Student: The target is a short-chain dehydrogenase from Araneoidea, possibly just one domain of it: MAKFLGKVALITGASSGIGAGTAALFASLGCNLSLTGRNSQNLDKVIKDCKKAAGIDNNIFKVIGDVSKESDMKKILESTLNHFGKLDILATL

The starting nanobody, numbered sequentially, is: QVQLQESGGGSVQPGGSLTLSCAASGYTFNSELMGWFRQAPGKENEGVAAIDTGDGATTYADSVKGRFTISRDNAKDTVYLRMNSLKPEDTAIYYCASLNPLPGAPLYKLYWGQGTQVTVSS

This is the structural model for those sequences.
Amino acid sequence: MAKFLGKVALITGASSGIGAGTAALFASLGCNLSLTGRNSQNLDKVIKDCKKAAGIDNNIFKVIGDVSKESDMKKILESTLNHFGKLDILATL
Amino acid sequence: QVQLQESGGGSVQPGGSLTLSCAASGYTFNSELMGWFRQAPGKENEGVAAIDTGDGATTYADSVKGRFTISRDNAKDTVYLRMNSLKPEDTAIYYCASLNPLPGAPLYKLYWGQGTQVTVSS
């Protein structure tokens, strides 16, 4: 699965169960992650799990926001692009 | 665009077996990765199994290794999850997911099914 190495994945709802599981999967495939959710402490826990799953020091970016709000979703996308310079994978719930 | 339809869920006794199916339709011709996730009340949610549609490589959560097998029908855009030796802890809603190219953009999107309930109890 080397074809995912270095790709940038935006995971929405990353502090929730399915979002957290999705983040860990893409981390294990070698992706750099933009993780968004409403709870910063829950996202910090997910980041720790993703670093463990990756086995490497991949780049994980945290963005707080509510994806049900169009203005927040625009800011999340802009922040992800500003941080990584690209976006390859979109995982939304 | 992409639609995923899970089937095969139901109730079984501990030690039983079920096979879940996920049929993909719409603009599905070049799926890159397909897999299964599960959501159980009061438990950590997890990815269960995934299959790379190019080289057939598989990955499994530690909690299901040796009991679950993911496979793909090369003639159809369908993946299966064969679940053996089921435990009450496997009770969850199981979701199929597929990673597909988004038409008109250099971007992949992860698509989700609606979920199918698996219940393991006496």

Tutor: Every structure and binding outcome here comes from prediction, and nothing has been measured.

Student: The first candidate is L110→F, in the nanobody's CDR3. What does it do?

Tutor: L110 rests against the target's F26 and A91 and makes a backbone hydrogen bond with L90. Predicted binding is stronger, so this becomes the working design. The ring keeps those contacts and reaches target T22 and L25, while binder W112 gains contact with A91 and a hydrogen bond to T22. Phenylalanine probably fills the space between helix and strand better.

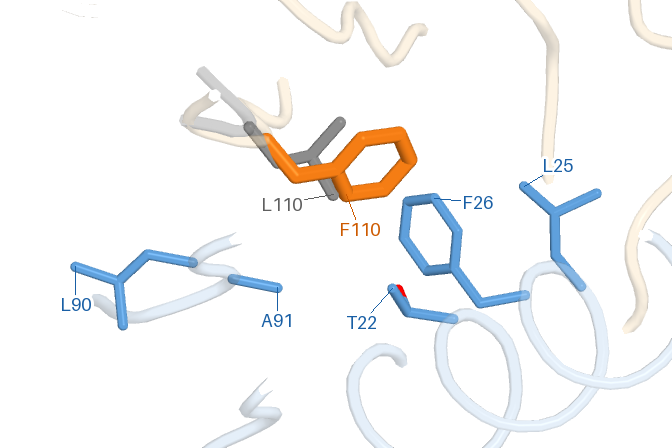
L110→F beside target T22, L25, F26, L90 and A91, with the old side chain gray, the new one orange and target residues blue. Each close-up shows one of several predicted models, with close polar atoms joined by dashes; a bond that most other predictions lack is treated as absent in the text.

Student: What about L107→T, in the same loop?

Tutor: L107 lies along target L87, D88 and I89. The mutation weakens predicted binding. Threonine picks up L90 but loses L87, suggesting that leucine's longer nonpolar reach matters.

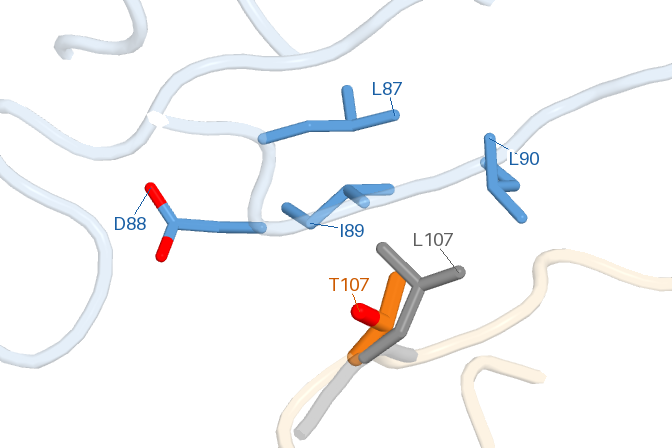
L107→T with target L87, D88, I89 and L90.

Student: And E32→Y, in CDR1?

Tutor: E32 holds target K3 through a salt bridge and a backbone hydrogen bond. Predicted binding is weaker. Tyrosine leans on target F4 instead, which apparently cannot replace those polar links.

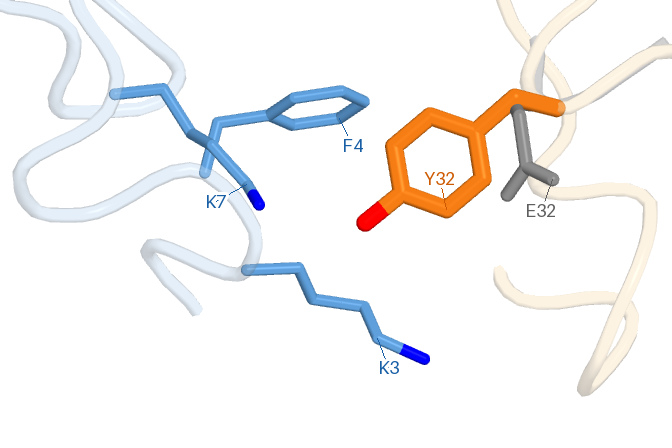
E32→Y near target K3, F4 and K7.

Student: How does E32→D compare?

Tutor: This shortens the same partner of K3 while keeping its charge. It too is predicted to bind more weakly. Aspartate only grazes the lysine and both links disappear, so reach seems to count as well as charge.

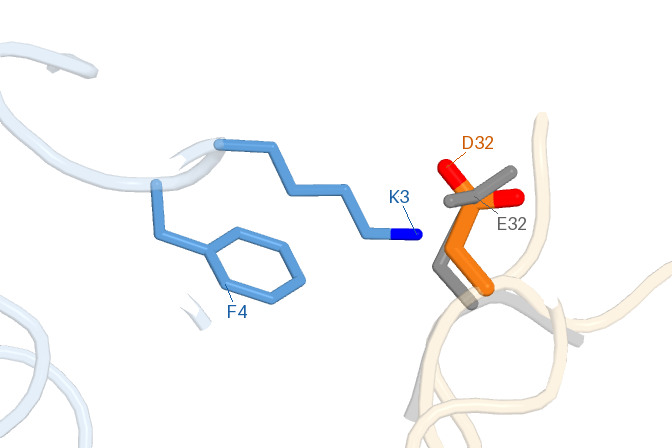
E32→D near target K3 and F4.

Student: What happens with G54→D, in CDR2?

Tutor: G54 hardly meets target K3. With aspartate, predicted binding is stronger, and the working design takes it on. D54 forms a salt bridge with K3, likely helping because it adds a complementary charge where there was no side chain.

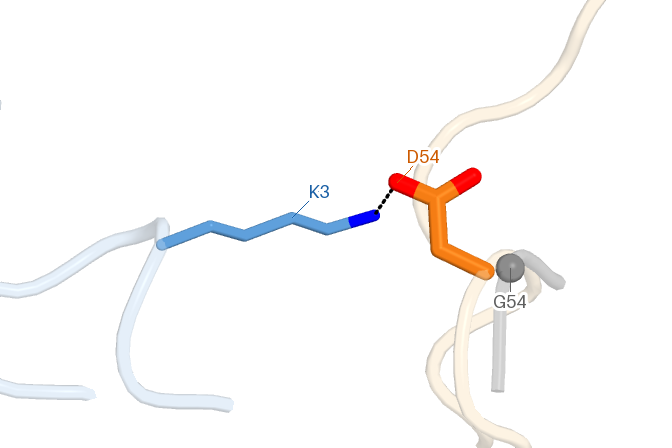
G54→D beside target K3.

Student: And P106→R, in CDR3?

Tutor: P106 just brushes target L87. Predicted binding is essentially unchanged, so proline stays. Arginine is equally peripheral and finds no partner for its charge.

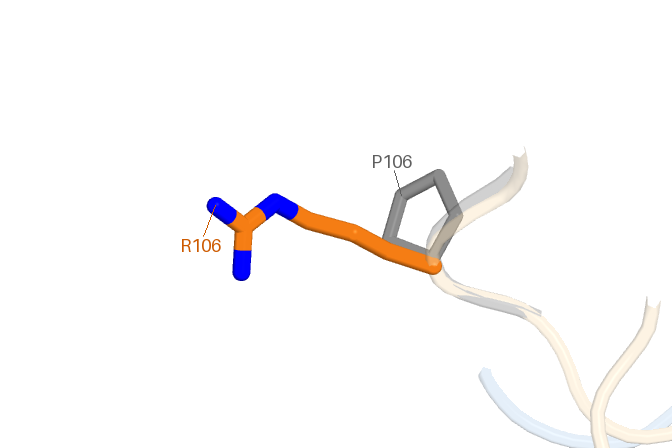
P106→R, with no target residue close enough to draw.

Student: What does L33→E do in CDR1?

Tutor: L33 nestles against target M1 and F4. Predicted binding becomes much weaker. Glutamate touches K3 and hydrogen-bonds to M1's backbone, but leaves F4, and binder F37 loses target G21 and T22. A charge probably suits this greasy spot poorly.

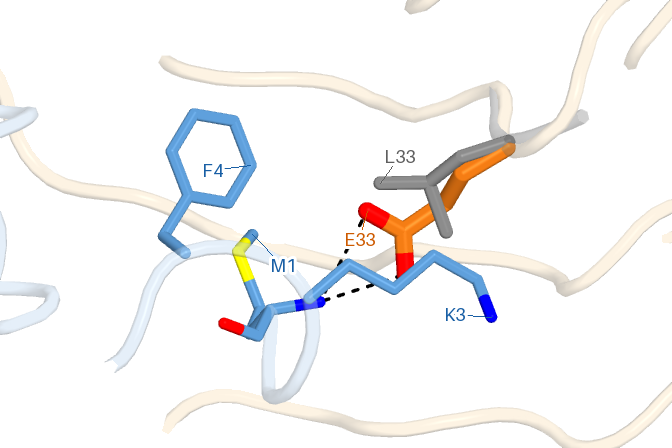
L33→E near target M1, K3 and F4, with the old binder laid onto the new pose.

Student: How about I51→W, in CDR2?

Tutor: I51 has only a glancing contact with target M1. This candidate has weaker predicted binding. Tryptophan finds no lasting partner, and binder T59 loses M1, so the bulk may disturb its neighbours.

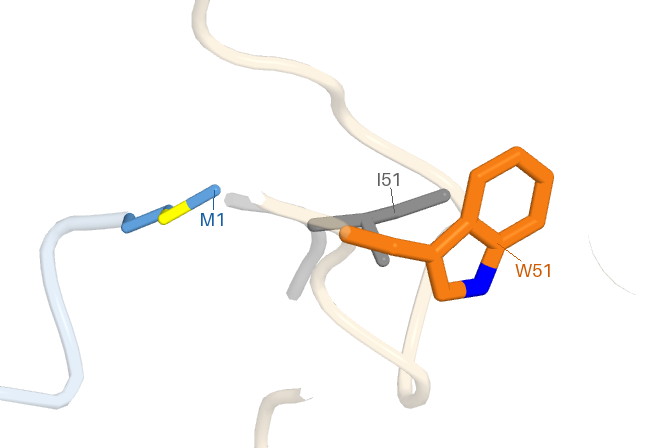
I51→W near target M1.

Student: What if we make F110→T?

Tutor: In the working design, F110 touches target T22, F26 and A91 and bonds to L90's backbone. Predicted binding is far weaker. Threonine keeps A91 and hydrogen-bonds to T92's backbone, but gives up the helix and the L90 bond. It seems too small to span the gap.

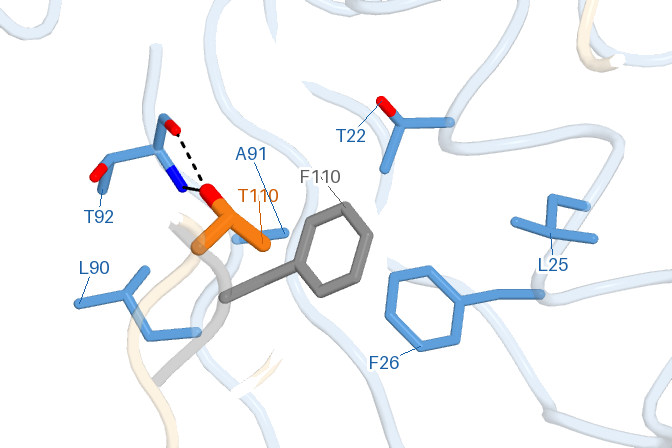
F110→T among target T22, L25, F26, L90, A91 and T92.

Student: And the reversion, F110→L?

Tutor: It removes the ring from T22, F26 and A91, now with D54 present. The prediction is weaker binding. Leucine retains F26, A91 and the L90 bond, but misses T22, and binder W112 loses its hydrogen bond there. The ring appears to help seat W112.

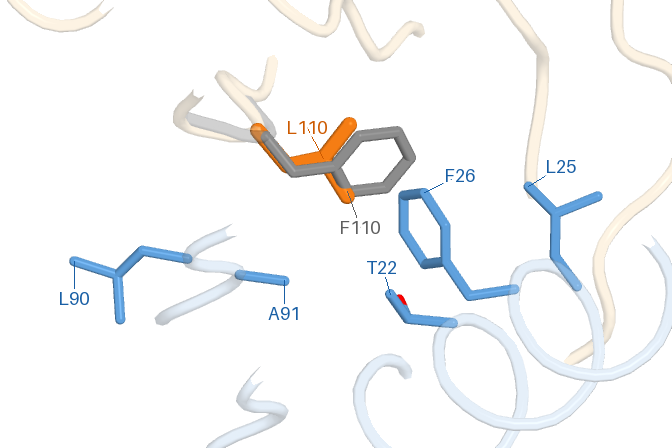
F110→L among target T22, L25, F26, L90 and A91.

Student: What comes of T59→V, in CDR2?

Tutor: T59 sits against target M1. Predicted binding stays about level, and threonine is kept. The similarly shaped valine makes the same contact, so the hydroxyl looks dispensable.

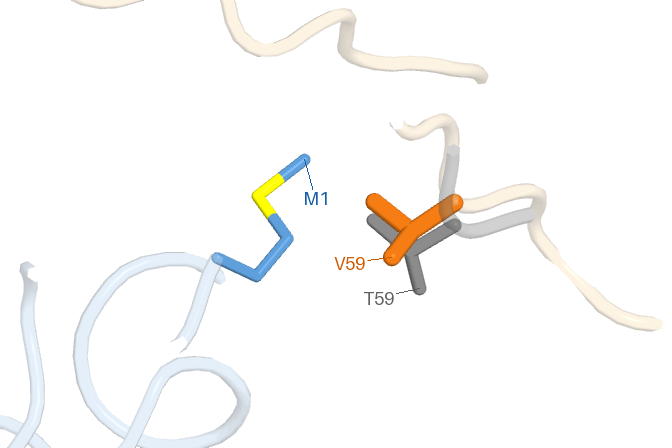
T59→V beside target M1.

Student: What about Y108→I, in CDR3?

Tutor: Y108 pairs its backbone with those of target D88 and L90. Isoleucine makes predicted binding much weaker. The pairing survives and I108 touches target I89, but binder L99 loses I89 and W112 loses T22. The branched side chain may displace neighbouring contacts.

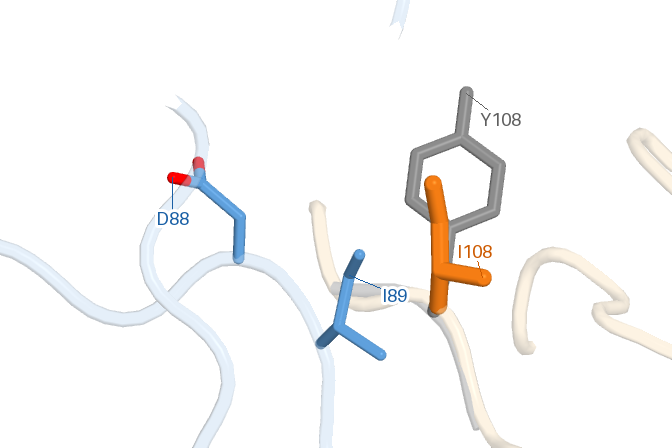
Y108→I near target D88 and I89.

Student: And Y108→E?

Tutor: This places an acid on the same backbone link to D88 and L90. Predicted binding hardly moves, so it isn't adopted. Glutamate keeps the link and adds a salt bridge with target K7, perhaps too exposed to water to pay off.

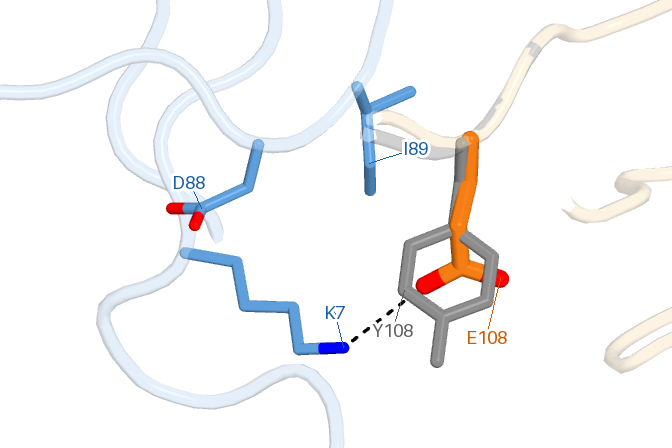
Y108→E near target K7, D88 and I89.

Student: How does Y108→A fare?

Tutor: It leaves only a methyl group at that link to D88 and L90. Binding is predicted to be stronger, and A108 joins the working design. The backbone bonds persist, although binder E32 loses its salt bridge with target K3. The contacts don't explain the gain.

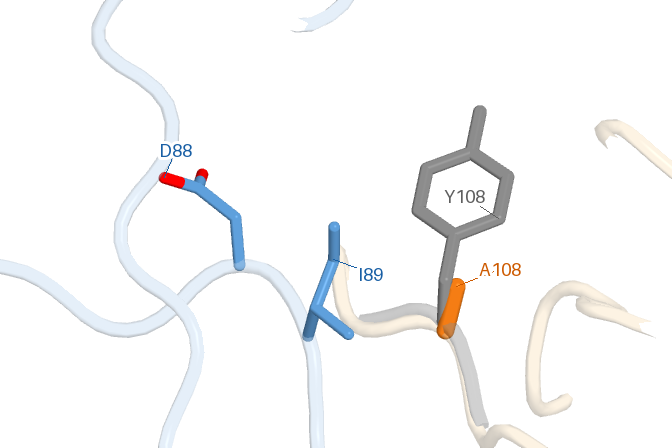
Y108→A near target D88 and I89.

Student: What does F110→Y do?

Tutor: It adds a hydroxyl to the ring facing T22, F26 and A91. Predicted binding is much weaker. Those contacts and the L90 bond remain, though binder F37 loses target I18. Burying a polar group may be costly, but the contacts alone don't show why the drop is so large.

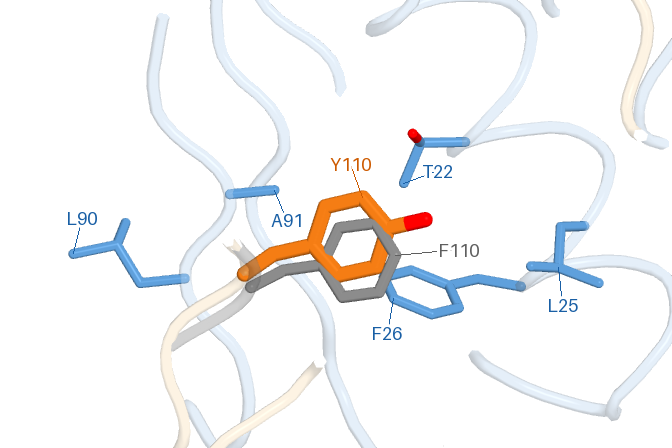
F110→Y among target T22, L25, F26, L90 and A91.

Student: And L33→F?

Tutor: This enlarges the side chain against target M1 and F4. Far weaker binding is predicted. Phenylalanine keeps F4 and reaches L25 and F26 but abandons M1, as does binder T59. Being hydrophobic is apparently not enough without the shape to fit.

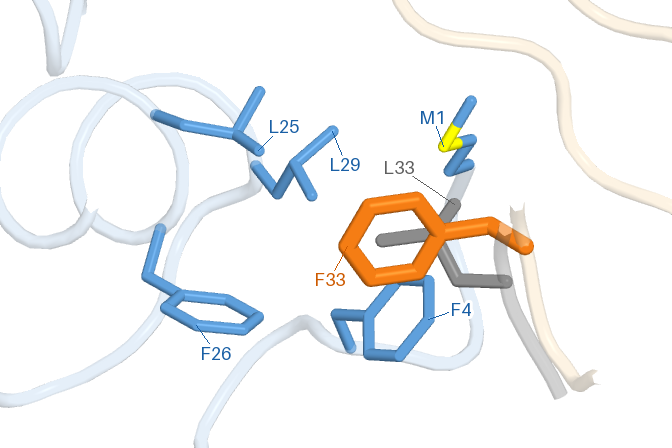
L33→F among target M1, F4, L25, F26 and L29.

Student: What happens with L99→F, in CDR3?

Tutor: L99 is tucked against target F4 and I89. Predicted binding weakens sharply. The ring trades F4 for F26, while framework residues F37 and Y95 lose target I18. The extra volume probably shifts the nanobody against the helix.

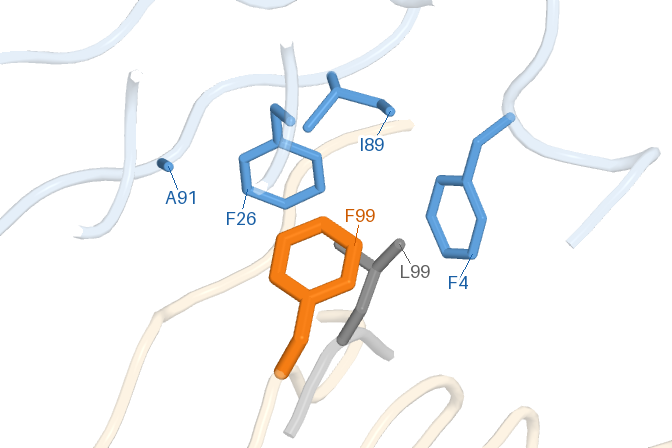
L99→F among target F4, F26, I89 and A91.

Student: And L99→T?

Tutor: That puts a smaller, more polar residue against F4 and I89. Again, predicted binding is much weaker. Threonine loses F4 and only skims F26 and I89, likely leaving the space underfilled.

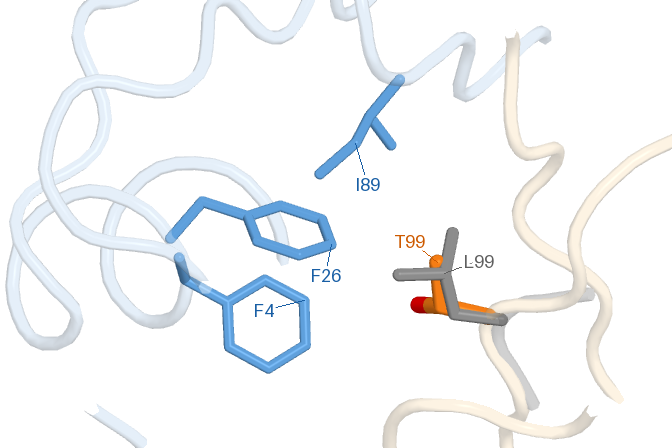
L99→T near target F4, F26 and I89.

Student: What about L33→Y?

Tutor: Here a polar aromatic replaces the leucine touching target M1 and F4. The result is far weaker predicted binding. Tyrosine keeps both contacts, but binder D52 loses M1, F37 loses I18, and E44 loses its salt bridge with target K45. As with phenylalanine, the ring may be too bulky.

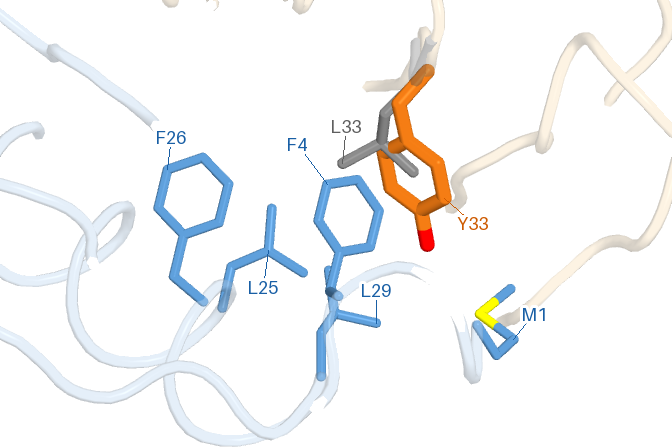
L33→Y among target M1, F4, L25, F26 and L29.

Student: Which design comes out best overall?

Tutor: The one carrying G54→D + Y108→A + L110→F, with a confidently modelled interface and much stronger predicted binding than the start: QVQLQESGGGSVQPGGSLTLSCAASGYTFNSELMGWFRQAPGKENEGVAAIDTDDGATTYADSVKGRFTISRDNAKDTVYLRMNSLKPEDTAIYYCASLNPLPGAPLAKFYWGQGTQVTVSS

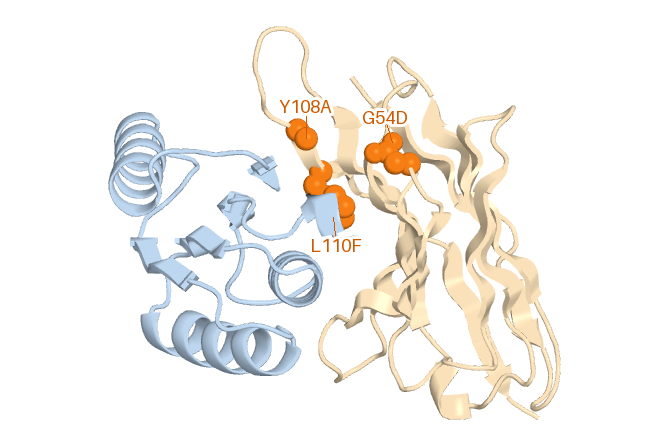
The final complex, with the target pale blue, the binder pale orange and side chains that differ from the start as orange spheres.

Student: So what does this target want from a binder?

Tutor: The predictions favor closely fitted nonpolar side chains: leucine at binder position 33 against target M1 and F4, leucine at 99 against F4 and I89, leucine at 107 along L87 to I89, and phenylalanine at 110 between T22, F26 and A91. Framework residues F37, N45, Y95 and W112 cover the surface around target I18, though no candidate varies them.

They also favor acids around target K3, namely E32, D54 and the unvaried D52, and backbone pairing from binder 108 and 110 to target D88 and L90, with alanine the best side chain tried at 108. Positions 59 and 106 tolerate the mutations tried.

They argue against rings at 33, 51 and 99, charge at 33, tyrosine or aspartate at 32, threonine at 99 or 107, isoleucine at 108, and a smaller or hydroxyl-bearing side chain at 110.